# A helical minibinder against methylthioribulose-1-phosphate dehydratase

The target is methylthioribulose-1-phosphate dehydratase from Cyanophyceae: MLNSPNLHEALLWVIKDIHSKGWSTGTAGNFSAVLQRDPLTLLMTSSGIDKGLVRSQNLVEINEAGVVVKGTGKPSAETLLHLTIVRETGTGAVIHAHSVFNTILSQHFLSEGKLILTGYEMLKGLEGILTHETTVSIPIWPNSQDMEQLSQIVGSHLQLNAHYGKKGTSFPRTYGFLLAGHGVYTWGKTLFHARRHLEILEFLFEVTYRKLVLGI

The starting binder has 90 residues: MDPLDQFREELADFDADDDDDLDDLDEIDYAIDNLLLSAMEEFSGQIDDEDDLMDLYKDVFEIAEEYRERRRERAEERAEERRERRRERR

A model of the two together, with the target as the first chain:
Amino acid sequence: MLNSPNLHEALLWVIKDIHSKGWSTGTAGNFSAVLQRDPLTLLMTSSGIDKGLVRSQNLVEINEAGVVVKGTGKPSAETLLHLTIVRETGTGAVIHAHSVFNTILSQHFLSEGKLILTGYEMLKGLEGILTHETTVSIPIWPNSQDMEQLSQIVGSHLQLNAHYGKKGTSFPRTYGFLLAGHGVYTWGKTLFHARRHLEILEFLFEVTYRKLVLGI
Amino acid sequence: MDPLDQFREELADFDADDDDDLDDLDEIDYAIDNLLLSAMEEFSGQIDDEDDLMDLYKDVFEIAEEYRERRRERAEERAEERRERRRERR
């Protein structure tokens, strides 16, 4: 696997860091970072890897058609979602993680279709948010094994909100989404931004959960 | 030389060279990420033990985050100074 060595090591560290926080237990989760944009190539975790034991040989390069072009191993079943997010947002990295909080909240709020985060100082850790006086909406969709259909739903939402979430508009930007009873997807312009977005969102998911328990 | 001290020196050199051109926090973030990526690559060639390498990555990441926060604070101070000068016009 002769890729940019800088991105390989950073991705390995981010994966292990997220696993150490309990957000990638077992073989759960999948991670990608953009190696190049023309032709589009993602560096991505292969299927079935224990994220606490990830090594460089467990990373594969995936082309725009979702086919492994370098490395050994099977692509993740969710590769199409990563490609869709990158295409629609221009982001540099995508993280899919599972936590107790995002699993519970995605089921709890599924009938609402979204999770609303408003008025928290921690929102300023999300790219482009300058004040706590803001509202972020996290879409929630039913879990599905039909990745083509799910990717179309996600892609359509991201397309619409790219027009409304552009810099200098009053419409909210989409920082991630939840799949009911499954997990979160989030992304960032760089791998380290994607990690930061996950960290902020997971903090706010825990806040939301604990407020529900307290009845506030 | 201690790898973390080497990284601190690289940040200090970056800070000295680019003081007035980066009011854009996104550009500062991108530059710091690139310095961090380069450091991780260099460390991977120096350390054989996986756990020690991951600990070093954690340490260098924390140094970069500390610097990023200081740059954010400086950018906010410069923005406030510019607003104050505009308010002083007659």
């Amino acid at each position: 696997m002769l890729n940019s060595p800088n991105l390989h090591e950073a991705l390995l560290w981010v994966i292990k860091d997220i696993h150490s926080k309990g957000w990638s237990t077992g073989t759960a989760g999948n991670f990608s970072a953009v190696l190049q944009r023309d032709p589009l190539t993602l560096l991505m975790t292969s299927s079935g890897i224990d994220k606490g034991l990830v090594r460089s040989q467990n990373l594969v390069e995936i082309n725009e058609a979702g086919v492994v072009v370098k490395g050994t191993g099977k692509p993740s079943a969710e590769t199409l979602l990563h490609l869709t997010i990158v295409r629609e947002t221009g982001t540099g990295a995508v993280i899919h993680a599972h936590s107790v909080f995002n699993t519970i909240l995605s089921q709890h709020f599924l009938s609402e279709g979204k999770l609303i985060l408003t008025g928290y100082e921690m929102l300023k850790g999300l790219e482009g948010i300058l004040t706590h006086e803001t509202t972020v909406s996290i879409p929630i969709w039913p879990n599905s094994q039909d990745m083509e259909q799910l990717s179309q739903i996600v892609g359509s939402h991201l397309q619409l909100n790219a027009h409304y979430g552009k810099k200098g508009t009053s419409f909210p930007r989409t920082y991630g989404f939840l799949l009911a009873g499954h997990g979160v997807y989030t992304w960032g312009k760089t791998l380290f931004h994607a990690r930061r977005h996950l960290e902020i969102l997971e903090f706010l998911f825990e806040v939301t959960y604990r407020k529900l328990v307290l009845g506030i | 030389m201690d790898p973390l001290d080497q990284f601190r020196e690289e940040l200090a050199d970056f800070d000295a060279d680019d003081d007035d051109d980066l009011d854009d926090l996104d550009e500062i973030d991108y530059a710091i990420d690139n310095l961090l990526l380069s450091a991780m690559e260099e460390f991977s060639g120096q350390i054989d033990d996986e756990d020690d390498l991951m600990d070093l990555y954690k340490d260098v990441f924390e140094i970069a985050e500390e610097y990023r926060e200081r740059r954010r604070e400086r950018a906010e101070e410069r923005a406030e100074e510019r607003r104050e000068r505009r308010r002083e016009r007659r």

The site brings together two stretches of the target, an N-terminal helix bearing E9, W13 and K16, and a later helix bearing F192, H193, R195 and R196. The binder lays its second and third helices across them and the neighboring loops. Every structure and every verdict on binding here comes from computation rather than experiment.

Each mutant is made from the baseline, the best design so far, and compared with it. All mutations are in the binder, and they carry forward only when a mutant becomes the new baseline.

## The aromatic patch and the N-terminal edge

The first mutant combines L36→W and F61→Y. L36, on helix 2, rests against target F192, while F61, on helix 3, lies against target W13, F192 and R195. In this binder, the pair is predicted to reduce binding sharply. No reliable bound arrangement emerges. Both side chains grow, so crowding around target F192 is plausible, although neither mutation can be blamed alone.

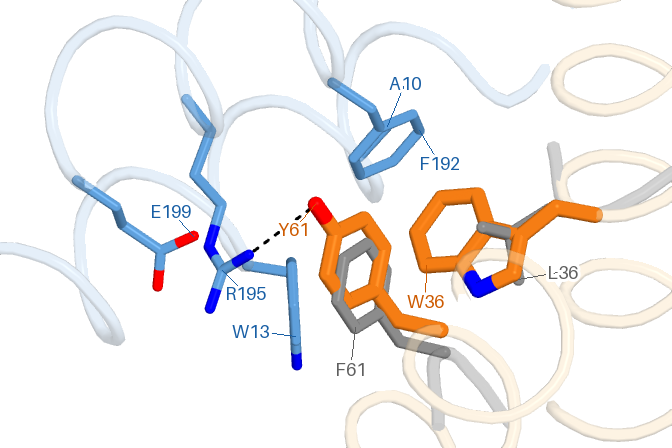
F61→Y and L36→W are shown near target W13, F192 and R195, with old side chains in gray, new ones in orange and target residues in blue. In every panel, a dashed line is a polar contact in that particular model; the discussion ignores those that don't recur across predictions.

S38→L and E41→R alter helix 2, where S38 grazes target N6 and E41 lies against target P5 and N6. Together they strongly disfavor modelled binding. L38 only brushes target L2, and R41 keeps target N6 but not P5. Binder L37 gains contact with target L2, while binder S44 loses target E9. The new contacts near the target's N-terminus appear to be a poor exchange for the old.

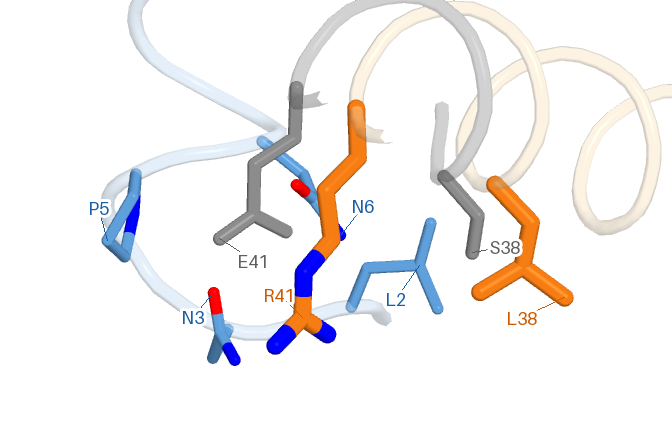
E41→R and S38→L are shown with target L2, N3, P5 and N6.

S44→K and Y57→W change two neighbors of target E9. S44 touches it, and Y57 hydrogen-bonds to it while lying against both it and target W13. The pair is predicted to weaken binding greatly. K44 forms a salt bridge with target E9, but W57 retains only target W13, and binder E41 loses target P5. An added charge pair may not repay the loss of a well-placed tyrosine hydroxyl, though the two effects are not separated.

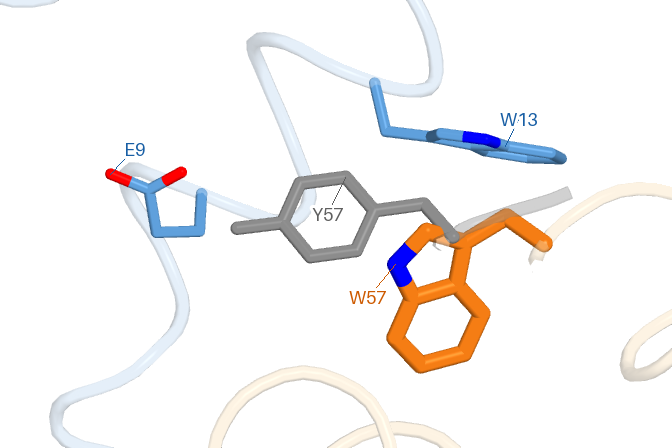
Y57→W is shown with target E9 and W13.

The next mutant carries D29→L and F61→V. D29 hydrogen-bonds to target H193, and F61 spans target W13, F192 and R195. Judged against the baseline, the pair confers much poorer predicted binding. The binder has no dependable placement. Leucine cannot make the aspartate's hydrogen bond, and valine offers far less surface than a phenyl ring, so either loss could be responsible.

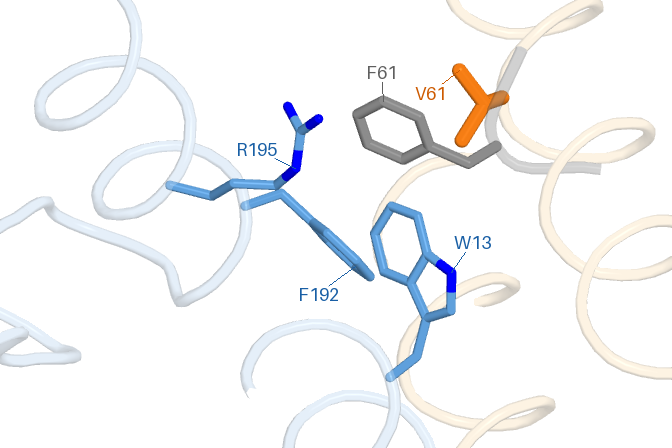
F61→V is overlaid on the baseline pose beside target W13, F192 and R195.

D26→Y is paired with L36→W. D26 makes a salt bridge and a backbone hydrogen bond with target K189, though it sits near the like charge of target E127; L36 touches target F192. In this binder, the two mutations severely reduce computed binding. The model cannot settle on a complex. Both mutants containing W36 behave this way, which casts suspicion on the bulky indole without isolating it.

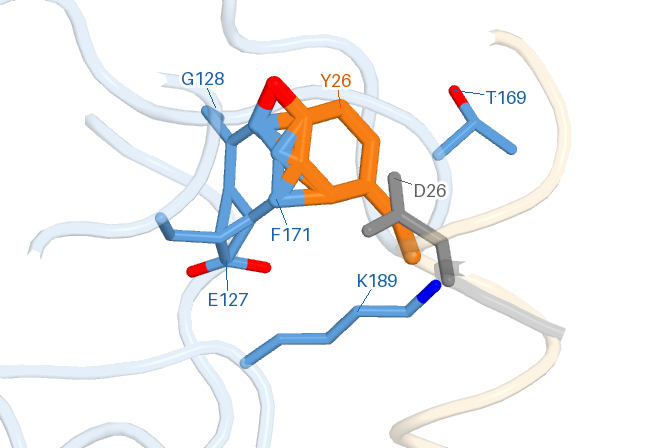
D26→Y is shown with target E127, G128 and K189.

E41→T and M54→L shorten one side chain on each helix. E41 contacts target P5 and N6, and M54 lies across target W13 and K16. These mutations are expected to disfavor binding heavily. T41 gains hydrogen bonds to target N6, including its backbone, but L54 scarcely reaches the methionine's partners, and binder M40 loses target A10. Lost nonpolar packing probably outweighs the new bonds, which must compete with water.

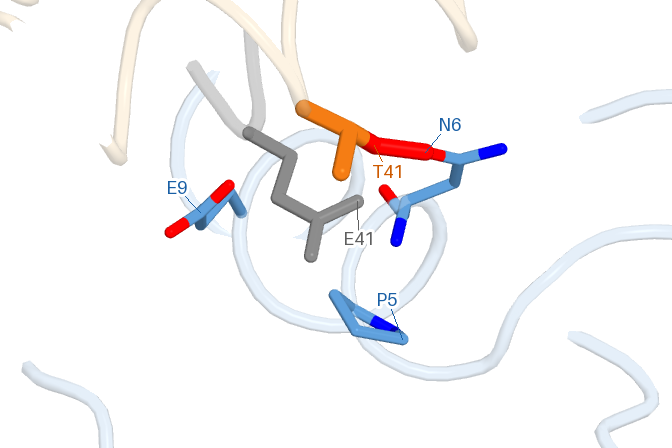
E41→T is shown with target P5, N6 and E9.

L36→H changes only the leucine that meets target F192. It is predicted to weaken binding by a wide margin. No trustworthy pose remains. Histidine is flat and polar, and the result suggests that this position is better served by a compact hydrocarbon against the target's ring.

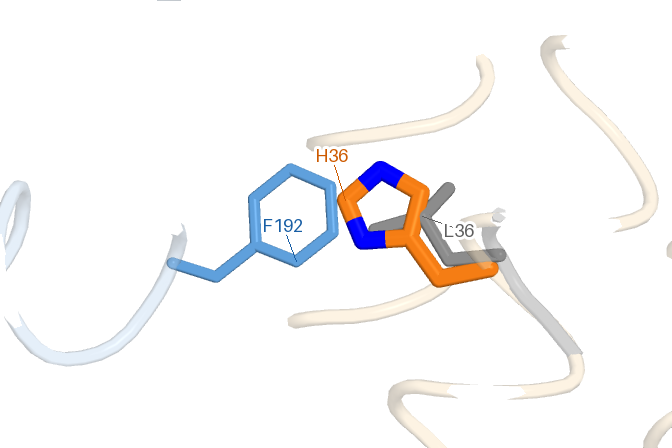
L36→H is overlaid on the baseline pose beside target F192.

## The polar rim

S44→A removes the hydroxyl from a residue touching target E9. Relative to the baseline, it confers diminished binding in the model. A44 still touches that glutamate; elsewhere, binder Y30 gains target K189 and binder E41 loses target P5. A small polar group may suit the charged neighbor, but the contacts give no clear explanation.

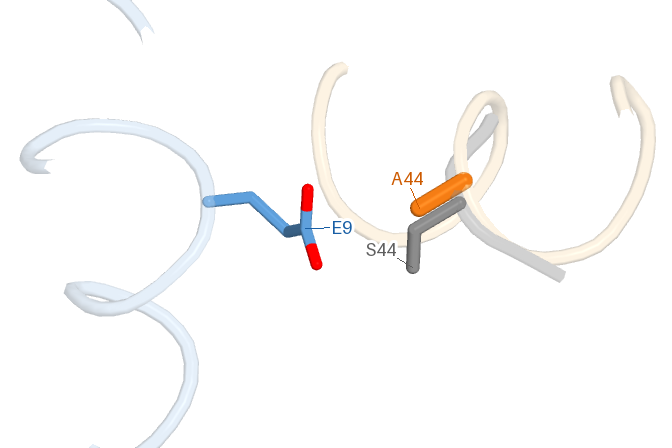
S44→A is shown with target E9.

K58→R and E65→R place two arginines on helix 3, where K58 skims target W13 and E65 skims target R196. In this binder, they cut predicted binding steeply. The bound geometry becomes uncertain. R65 would put a positive charge near target R196, and R58 might crowd target W13, but their shares are unknown.

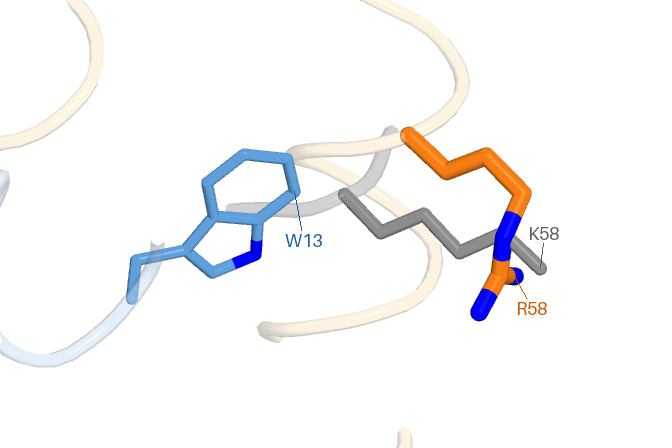
K58→R is shown with target W13.

E50→K comes with F61→N. E50 forms salt bridges with target K16 and R55, and F61 covers target W13, F192 and R195. The combination strongly disfavors computed binding. No convincing complex forms in the model. Reversing the charge would turn attraction into repulsion, while asparagine strips away an aromatic surface, and either could account for the decline.

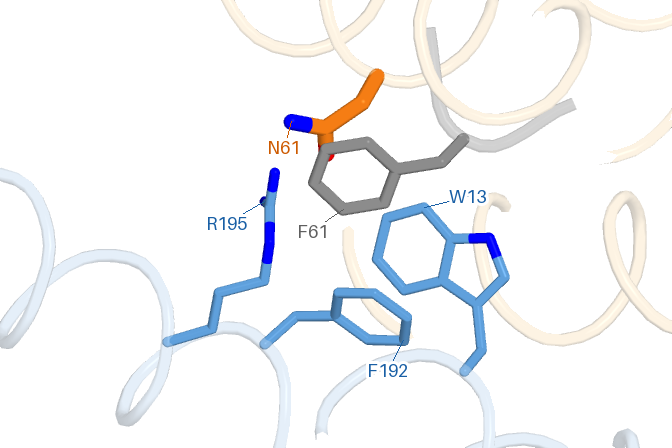
F61→N is shown with target W13, F192 and R195.

Y30→E and L37→Q make helix 2 more polar. Y30 leans on target T190, and L37 on target N6 and F192. The pair is predicted to strengthen binding, and both mutations enter the baseline. E30 only grazes target K189 and T190, while Q37 lies against target L7 and F192. Binder E41 now hydrogen-bonds to the backbone of target H8 and E9, despite nearing the latter's negative charge. It gives up target P5, and binder D29 loses its hydrogen bond to target H193.

Backbone NH groups at the start of a helix are good partners for a carboxylate, so the gain may come indirectly, through E41 capping the target helix. Neither mutation can take the credit alone.

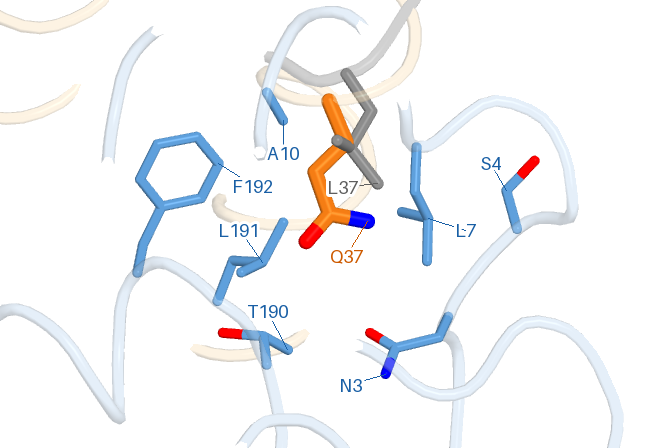
L37→Q is shown with target L7, A10, T190 and F192.

## Around target W13

M54→Q puts an amide in place of the methionine lying on target W13 and K16. Against the new baseline, it confers weaker predicted binding. Q54 makes only glancing contact with both. Binder K58 loses the packing it has on target W13 in this baseline, and binder D33 loses a hydrogen bond to target H193, although binder E30 gains target T190. Since leucine also falls short of these partners, the position seems to need both reach and nonpolar character.

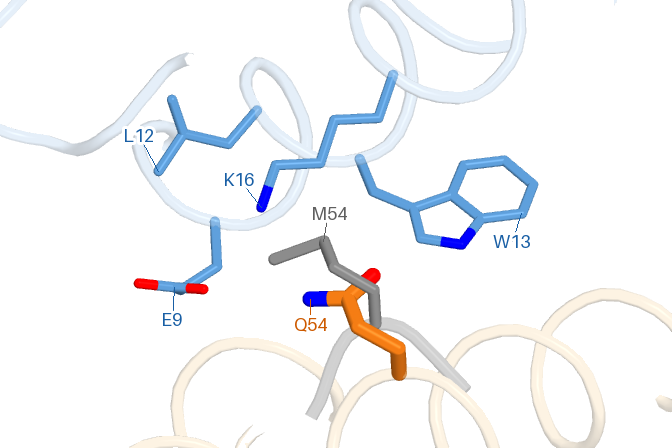
M54→Q is shown with target E9, L12, W13 and K16.

M40→F and E65→W introduce two aromatic side chains. M40 nestles among target E9, A10, W13 and F192, whereas E65 hardly reaches target R196. In this binder, the pair is expected to reduce binding drastically. The model finds no secure docking position. A rigid ring may not fit where flexible methionine does, though W65 could also contribute.

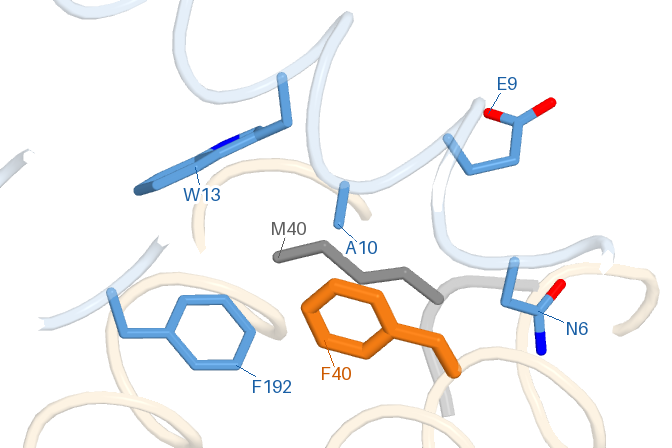
M40→F is shown with target E9, A10, W13 and F192.

M40→N alters that same methionine, between target W13 and F192, on its own. This mutation greatly disfavors modelled binding. Again the complex is poorly defined. Short, polar asparagine probably leaves a nonpolar hollow unfilled, removing a link between the two target helices.

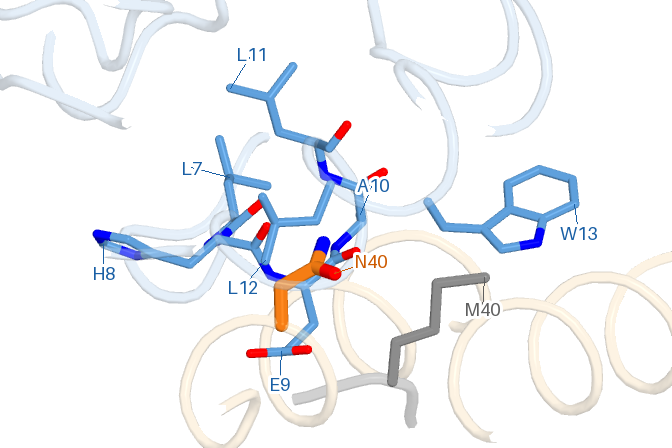
M40→N is overlaid on the baseline pose beside target E9, A10 and W13.

L35→I swaps isomers at a helix 2 position with no persistent target contact. It is predicted to weaken binding severely. The binder can no longer be placed with confidence, which the interface contacts do not explain. Isoleucine branches next to the backbone and suits helices less well than leucine, so the binder's own fold may be disturbed.

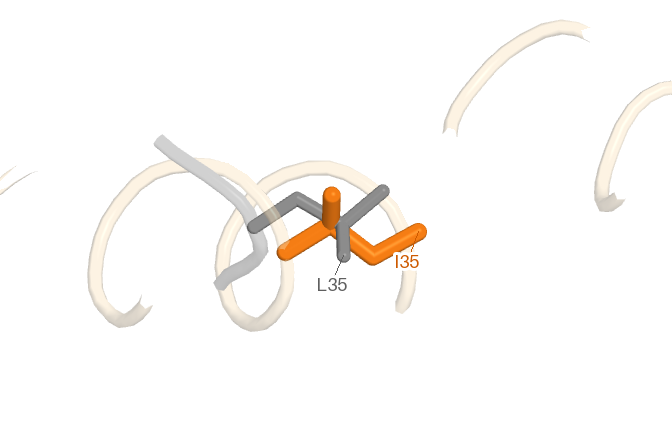
L35→I is shown with no target residue close enough to be drawn.

K58→S shortens the lysine that lies against target W13. Judged against the baseline, it confers improved predicted binding, and it is carried forward. S58 hydrogen-bonds to target W13, and binder M54 extends its packing to target L12. Binder D33 trades its hydrogen bond with target H193 for a salt bridge with target R196. A small hydroxyl-bearing residue plausibly gives the indole a polar partner while letting the surrounding surfaces settle together.

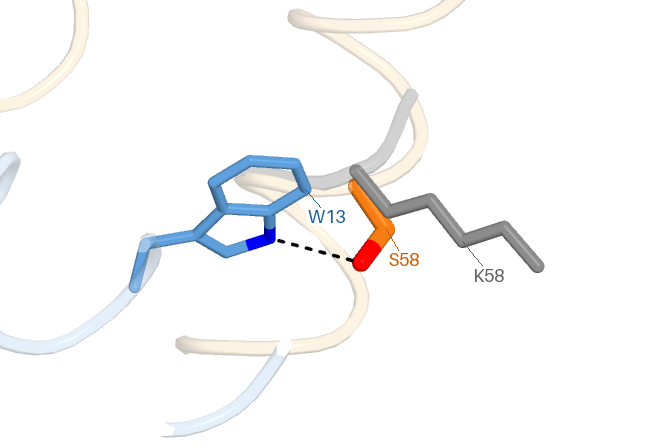
K58→S is shown with target W13.

## Along target F192 and R196

L36→E puts a charge in place of the leucine on target F192. In this binder, it reduces computed binding. The binder adopts a different pose, in which E36 has no lasting target contact. Burying a carboxylate against a phenyl ring is costly, and together with the histidine and tryptophan mutants this suggests a need for both leucine's shape and its nonpolar surface.

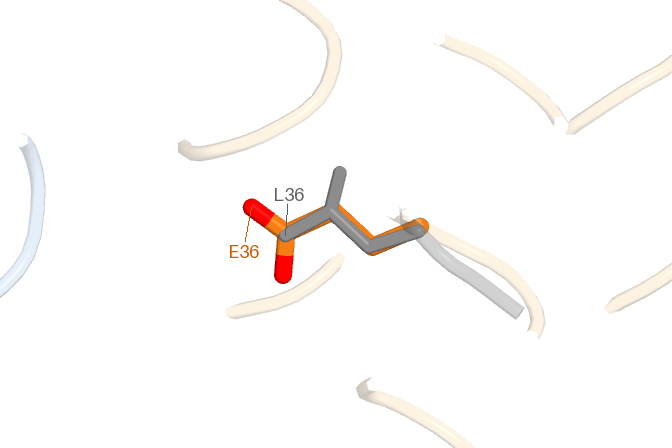
L36→E is shown with the old binder overlaid on the new pose and no target residue close enough to be drawn.

R68→Y replaces an arginine that sits near the like charge of target R196. The mutation is predicted to disfavor binding strongly. No well-defined complex survives, although an apparent repulsion has been removed. The contacts do not account for this; the arginine may instead help to stabilize the acidic binder itself.

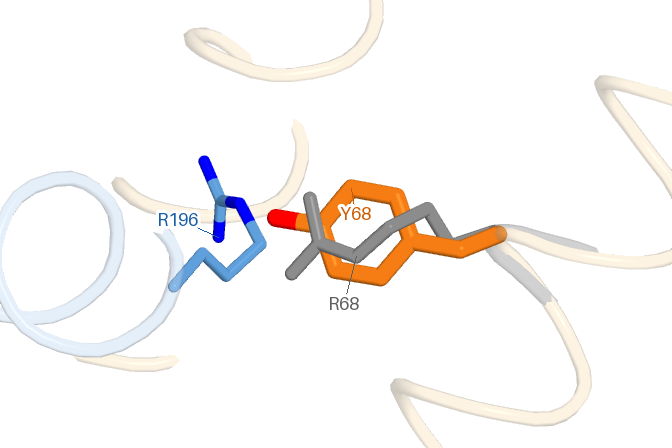
R68→Y is overlaid on the baseline pose beside target R196.

## The interface as a whole

The best design overall carries Y30→E, L37→Q and K58→S: MDPLDQFREELADFDADDDDDLDDLDEIDEAIDNLLQSAMEEFSGQIDDEDDLMDLYSDVFEIAEEYRERRRERAEERAEERRERRRERR

Its predicted binding is far better than that of the starting binder, and its interface is modelled with confidence.

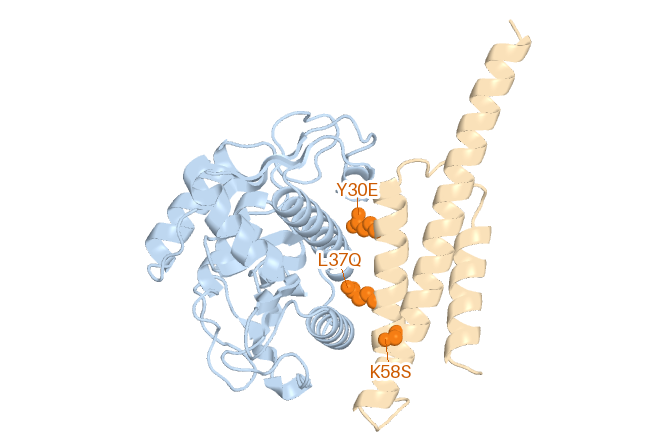
The final complex is shown with the target in pale blue, the binder in pale orange and the side chains changed by Y30→E, L37→Q and K58→S as orange spheres.

The predictions favor a closely fitted nonpolar center over target W13 and F192. On the binder, this means a compact aliphatic residue at 36, long and flexible methionines at 40 and 54, and a phenyl ring at 61, though F61 is only ever changed alongside another residue.

Around that center, they favor precisely placed polar groups. Binder S58 hydrogen-bonds to target W13, Y57 and the small S44 meet target E9, and E41 engages the backbone at the start of the target's N-terminal helix. Acidic binder residues pair with basic ones: D24 with target K167, D33 with target R196 and E50 with target K16. Binder E30 and Q37 are favored as a pair.

The predictions argue against making the central side chains polar or bulkier, and, less directly, against placing new positive charges opposite the target's basic residues. They also favor keeping binder L35 and R68, since a residue with no contact, or an apparently repulsive one, can still be costly to replace.